# Substitutions in a nanobody designed against a Rieske domain protein

Target, a Rieske domain-containing protein: MTDWIRVCATSDLLPGEFQVAFDGDTAIAVFNIDGSLYAVEDICTHDGGELAGGPIEGFEVECPRHGAKFDLRTGEALCAPAYVPIAKFPVKIENDQVWTRDDR

Starting nanobody, numbered sequentially rather than by an antibody scheme: QVQLQESGGGLVQAGGSLRLSCTTSGFTSSITTVSWFRQAPGEEREFVGAIRYRTGKTYYADSVKGRFTISRDNAKNTFYLQMNSLKTEDTAVYYCAAKERSPYGYYFKKYWGQGTQVTVSS

Modelled complex:
């Protein structure tokens, strides 16, 4: 079990924004969707590229290259060309900082 | 076969600079990230920074942010770690590593170099 890592101050992660941090060599993207935080691995399972920075609608993020969509709440792949879910990670706010970790 | 080899380590006085090189071979488009780690004697290996292979975007541990810079030279198949304003606590063996998405998409494989020693004296 790894220690929590700091992502950013809460003031640096406003609704509609995301921030990426590395826990070791695991890229974790934390999204703020309407005040709630969701942390997932920042890797599209279709092509291995960055996932954060693609279009967001509701709780869905779309890979900007080939249109694969994932649910930020569950990690579930929602449409082709992705079929493998993205990893979902814990996230918390403590002392006005956002924390996450690769708990796998 | 993916391979990485670090070079450029050595002895440097505090406040000085060094540039490490990570020479690579066998990289494919399935490589996602190239990362630098370091390990001081008796300590766990510590993340230093990473570069996303596709986009070149870089990320750094808080302890090195503003002092260390990762870059690449595609013509030489080489990634660099430029270390400025070195401190004695930066003394460690430095490793480069690459993360590769499998051809069938369900797992990642990690490759490590052998390491290069950096010693920062006061």
């Amino acid at each position: 079990m790894t220690d929590w890592i700091r992502v950013c101050a809460t003031s640096d992660l406003l609704p509609g924004e995301f921030q990426v941090a590395f826990d070791g060599d695991t890229a974790i993207a934390v999204f703020n969707i309407d005040g709630s935080l969701y942390a997932v691995e920042d890797i599209c399972t279709h092509d291995g590229g960055e996932l954060a920075g693609g279009p967001i609608e509701g709780f869905e993020v779309e890979c900007p290259r080939h249109g694969a969509k994932f649910d930020l709440r569950t990690g579930e792949a929602l449409c082709a060309p992705a079929y493998v879910p993205i990893a979902k990670f814990p996230v918390k706010i403590e002392n006005d900082q956002v924390w996450t970790r690769d708990d796998r | 076969q993916v391979q990485l080899q670090e070079s450029g380590g050595g002895l440097v006085q505090a406040g000085g600079s060094l540039r490490l090189s990570c020479t690579t071979s066998g990289f494919t488009s399935s490589i996602t990230t190239v990362s630098w780690f370091r390990q001081a004697p008796g300590e766990e290996r510590e993340f230093v920074g990473a570069i996303r292979y596709r986009t070149g975007k870089t990320y750094y541990a808080d302890s090195v942010k503003g002092r260390f810079t990762i870059s690449r030279d595609n013509a030489k198949n080489t990634f660099y770690l430029q270390m400025n304003s070195l401190k004695t606590e930066d003394t460690a063996v430095y490793y480069c590593a690459a993360k590769e998405r499998s051809p069938y998409g369900y797992y990642f494989k990690k490759y490590w170099g052998q390491g290069t020693q950096v010693t920062v004296s006061s």

Every structure and every effect on binding described here was computed, not measured.

Round 1. Arg52→Gln, in the nanobody's CDR2 loop, made predicted binding much weaker than in the starting design, which remained the template. Arg52 had formed a salt bridge with target Asp42, hydrogen-bonded to that residue's backbone and rested against target Glu50. The glutamine variant could not be placed reliably, plausibly because a shorter, neutral side chain cannot anchor the loop on this acidic patch.

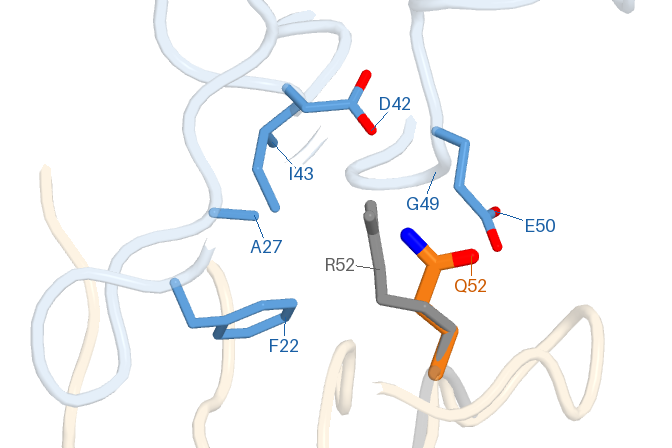
Arg52→Gln, with the variant overlaid on the earlier design's pose, showing the old side chain in gray, the new one in orange and target Phe22, Ala27, Asp42, Ile43, Gly49 and Glu50 in blue. Dashes in these pictures mark polar contacts in a single prediction; a bond that most other predictions lack is treated as absent in the text.

Round 2. Ser35→Thr, in CDR1, gave much stronger predicted binding, and this variant became the template. Serine had only grazed target Asp25, whereas threonine packed against it. Threonine keeps the hydroxyl and adds a methyl group, which probably filled a small gap at the interface.

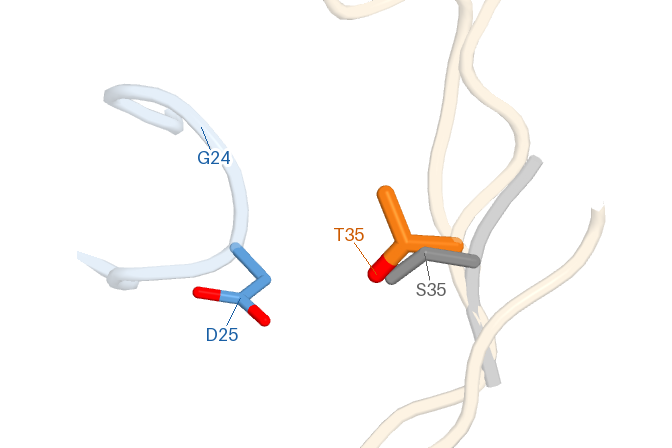
Ser35→Thr beside target Gly24 and Asp25.

Round 3. With Thr32→His, also in CDR1, predicted binding was weaker, so threonine stayed. Both side chains lay against target Ile43 and Gly48, and histidine even added a hydrogen bond to the Gly48 backbone. The contacts did not explain the loss, a reminder that an extra hydrogen bond need not improve a design.

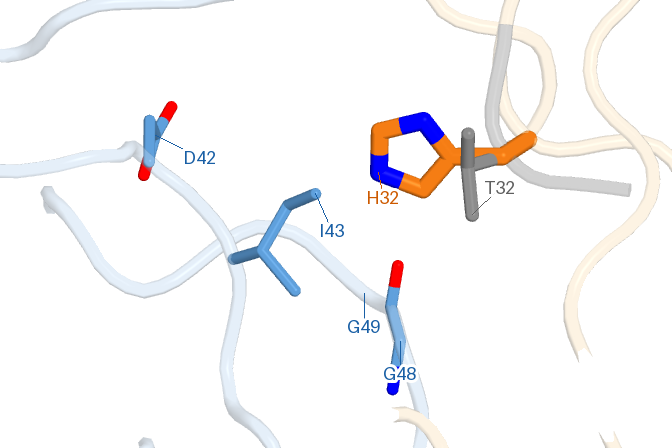
Thr32→His with target Asp42, Ile43, Gly48 and Gly49.

Round 4. Thr55→Ser, in CDR2, left predicted binding about the same and was not adopted. Serine preserved the hydrogen bond to target Glu50 but gave up threonine's packing against it. The methyl group apparently mattered far less here than at nanobody position 35.

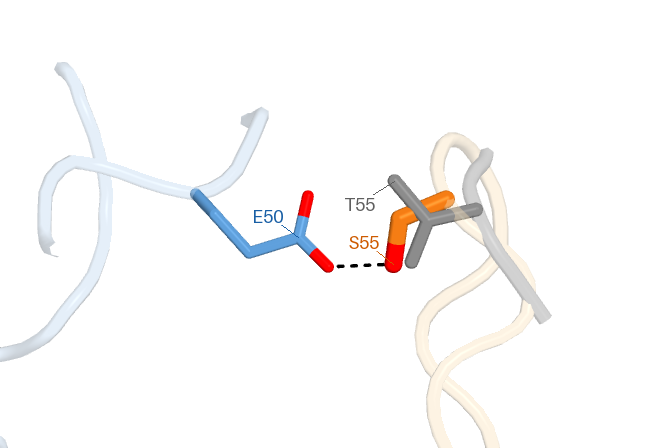
Thr55→Ser next to target Glu50.

Round 5. After Arg54→Asp in CDR2, predicted binding was far weaker, and the template was kept. Arg54 had leaned on target Arg65 despite their shared positive charge, so an acid might have seemed a natural partner, yet the variant found no dependable binding position. Aspartate may have been too short, or repelled by nearby target acids such as Glu50.

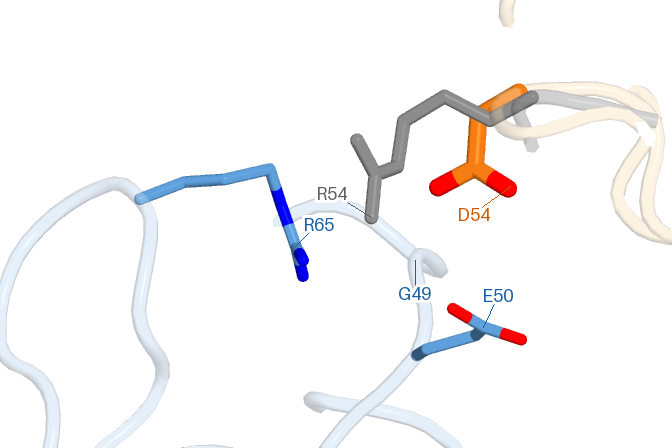
Arg54→Asp with target Gly49, Glu50 and Arg65.

Round 6. Thr55→Asn weakened predicted binding and was set aside. Like serine, asparagine kept the hydrogen bond to target Glu50 and lost the packing. Since serine had been tolerated with the same contacts, these alone could not account for the difference.

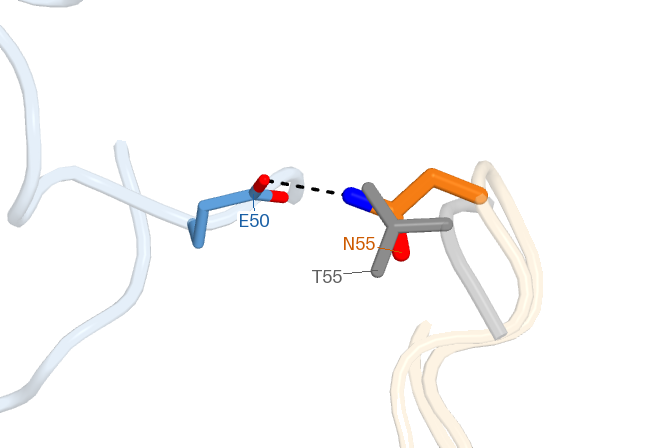
Thr55→Asn next to target Glu50.

Round 7. The substitution Arg54→Lys led to weaker predicted binding, so arginine remained. Lysine lost the contact with target Arg65 and only brushed target Asp47 and Gly49. Positive charge alone seemed insufficient, suggesting a role for arginine's reach and its broad, flat guanidinium group.

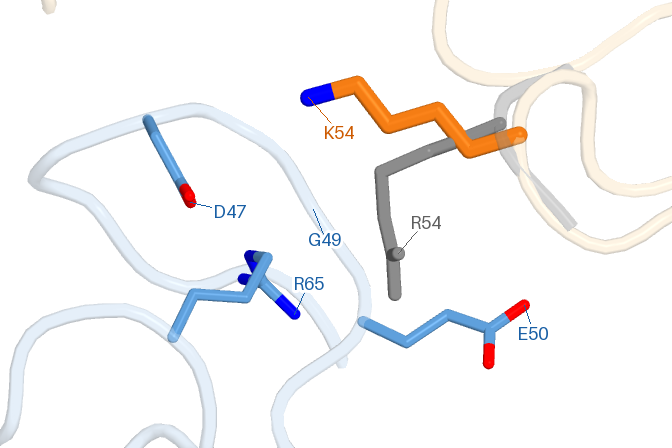
Arg54→Lys among target Asp47, Gly49, Glu50 and Arg65.

Round 8. Arg52→Val produced much weaker predicted binding and was dropped. As with glutamine, no trustworthy model of the complex emerged. A short hydrocarbon side chain can supply neither the salt bridge nor the hydrogen bond to target Asp42, which was the likely problem.

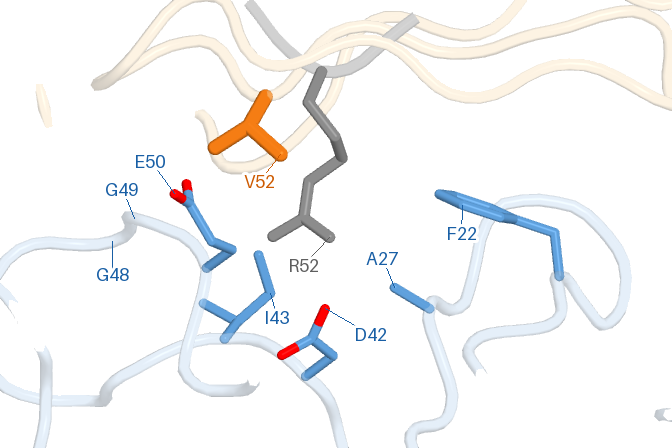
Arg52→Val with target residues including Phe22, Asp42, Ile43 and Glu50.

Round 9. Gly105→His, in CDR3, made little difference to predicted binding, and the template kept glycine. Glycine had skimmed target Val84, while histidine made no lasting contact with the target. Elsewhere, nanobody Lys99 lost its salt bridge to target Glu41 at no evident net cost.

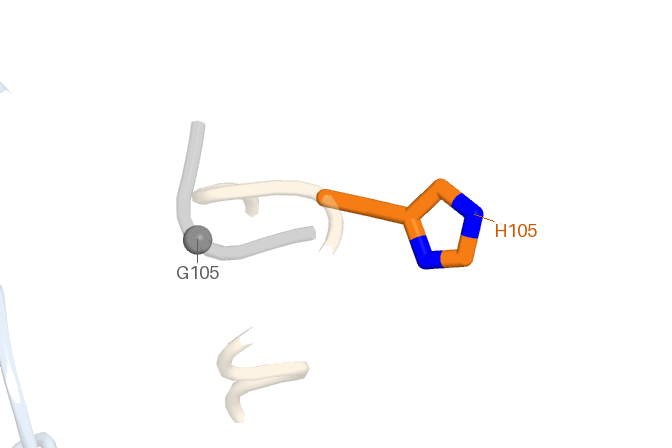
Gly105→His, with no target residue near enough to be drawn.

Round 10. With Arg52→Leu, predicted binding was far weaker, leaving the template unchanged. This variant also lacked a reliable placement, so leucine's greater bulk did not make up for what valine lacked. All three replacements pointed to a need for arginine's charged, hydrogen-bonding grip on target Asp42.

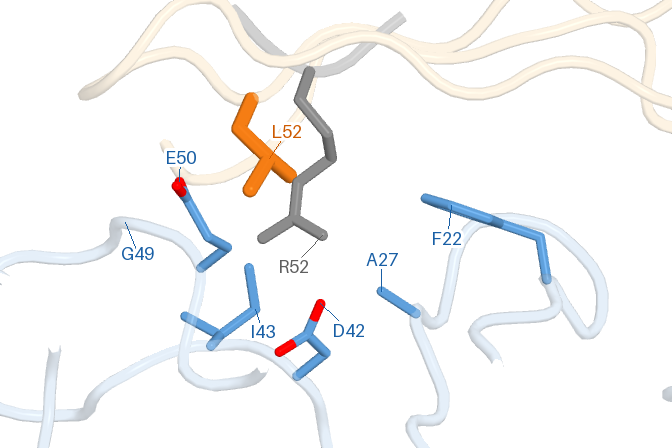
Arg52→Leu with target residues including Phe22, Asp42, Ile43 and Glu50.

Round 11. Phe108→Glu, in CDR3, strengthened predicted binding and joined Thr35 in the template. Phenylalanine's packing against target Ile43 disappeared, and the new glutamate sat near target Glu41, normally an unfavorable pairing. Meanwhile, Glu41 switched its salt bridge from nanobody Lys99 to nanobody Arg101. That rearrangement may have helped, but the contacts offered no clear explanation.

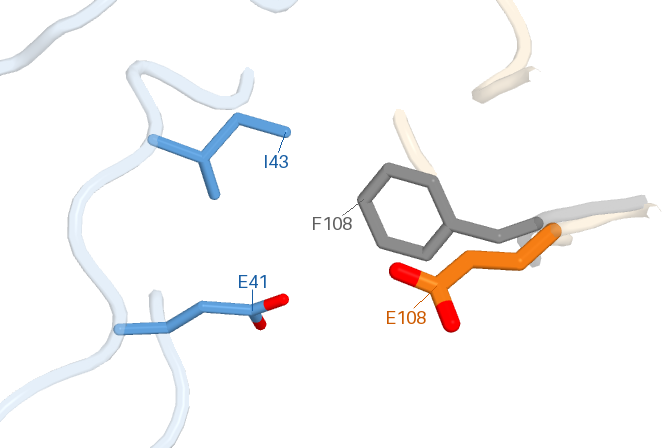
Phe108→Glu beside target Glu41 and Ile43.

Round 12. Pro103→Asp, in CDR3, left predicted binding essentially unchanged and was not carried forward. Both residues made only glancing contact with target His46, so this position probably contributed little to the interface.

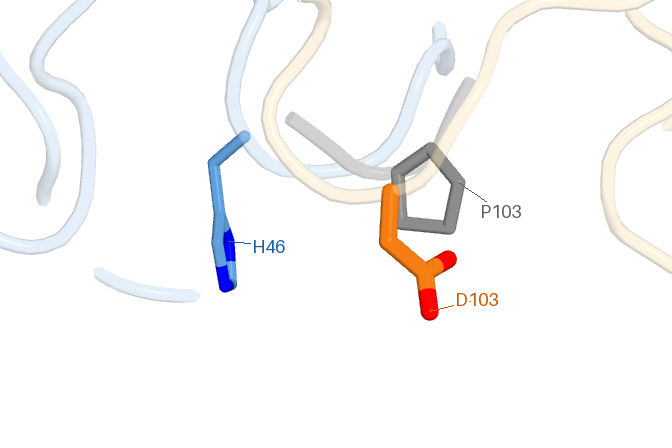
Pro103→Asp near target His46.

Round 13. With Arg101→Leu in CDR3, predicted binding grew stronger, making this the new template. Arginine had paired with target Glu41 and touched target Ile43, whereas leucine settled against target Thr45, Asp47 and Gly48. Nanobody Lys99 also regained its salt bridge to Glu41. The gain plausibly came from adding nonpolar packing while still giving that acid a partner.

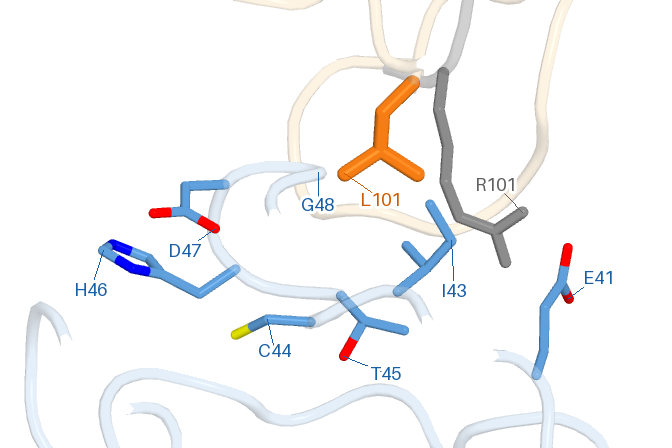
Arg101→Leu with target Glu41 and the stretch from Ile43 to Gly48.

Round 14. Thr35→Asn resulted in weaker predicted binding, so threonine was retained. Asparagine still contacted target Asp25, but nanobody Arg52 lost its packing against target Phe22. The larger, more polar amide may have fitted less neatly and shifted the neighboring interface.

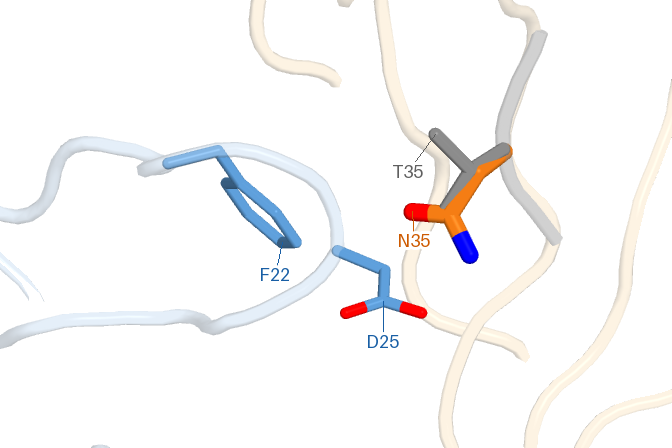
Thr35→Asn with target Phe22 and Asp25.

Round 15. Tyr59→Val, in CDR2, made predicted binding much weaker and was discarded. Tyrosine had covered both Val20 and Phe22 on a target strand, but valine reached only Phe22. Nanobody Thr55 also stopped packing against target Glu50. The aromatic ring was probably valuable because it spanned the hydrophobic patch.

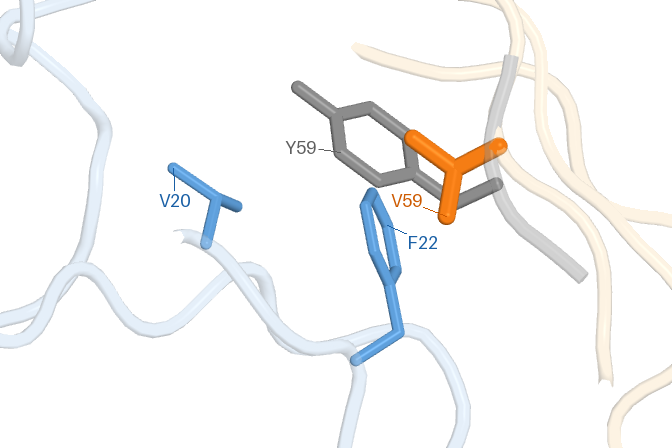
Tyr59→Val beside target Val20 and Phe22.

Round 16. For Thr35→Arg, predicted binding was far weaker, and the template stood. Threonine had fitted against target Asp25, while the arginine variant yielded no convincing bound arrangement. Although arginine could in principle pair with that acid, there was probably too little room for it.

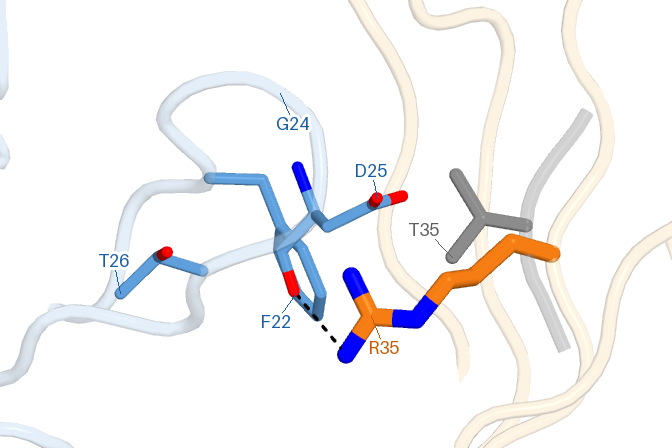
Thr35→Arg with target Phe22, Gly24, Asp25 and Thr26.

Round 17. Thr55→Tyr held predicted binding roughly level, so the template did not change. Tyrosine packed against target Glu50 without the hydrogen bond, the reverse of what serine had done. Neither contact seemed indispensable by itself.

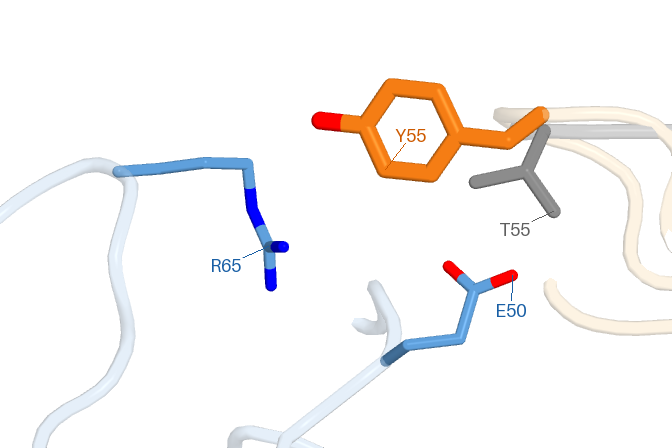
Thr55→Tyr with target Glu50 and Arg65.

The best design overall was the template from round 13, carrying Ser35→Thr + Arg101→Leu + Phe108→Glu. Its predicted binding was much stronger than that of the starting nanobody, and its interface was modelled with confidence.

Final sequence: QVQLQESGGGLVQAGGSLRLSCTTSGFTSSITTVTWFRQAPGEEREFVGAIRYRTGKTYYADSVKGRFTISRDNAKNTFYLQMNSLKTEDTAVYYCAAKELSPYGYYEKKYWGQGTQVTVSS

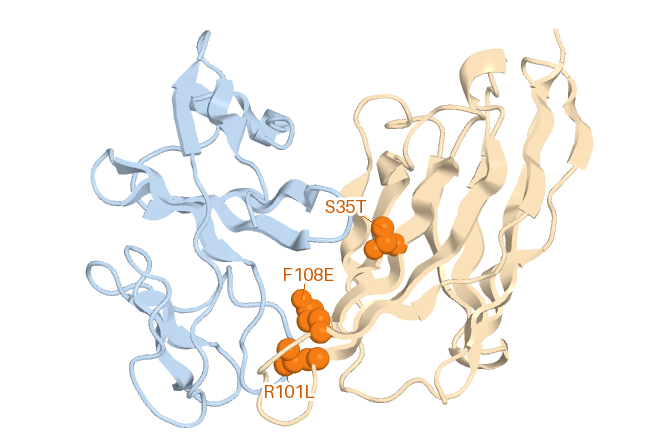
The whole final complex, with the target in pale blue, the nanobody in pale orange and the substituted side chains Thr35, Leu101 and Glu108 as orange spheres.

Against this target, the predictions favored positive side chains placed to meet its acids. Nanobody Arg52, on target Asp42, tolerated none of its replacements. Nanobody Arg54 was preferred to both lysine and aspartate, and in the final model it made a salt bridge and a backbone hydrogen bond with target Asp47. Three untested nanobody residues completed the salt bridges: Lys99 with target Asp25 and Glu41, Lys110 with target Asp25, and Asp62 with target Arg6.

The predictions also favored well-sized packing groups on the nanobody: a large aromatic at 59 over target Val20 and Phe22, a compact threonine at 35 against target Asp25, and leucine at 101 on the target loop around Thr45. Nanobody Thr33, Phe37, Phe47 and Ala50, none of them varied, added packing around target Phe22 to Asp25. Glutamate did better than phenylalanine at nanobody position 108, for uncertain reasons. Positions 103 and 105 each tolerated the one change tried, and 55 accepted serine or tyrosine.

By these predictions, the changes to avoid in the nanobody were replacing either CDR2 arginine, shrinking Tyr59, going larger than threonine at 35, and placing histidine at 32 or asparagine at 55.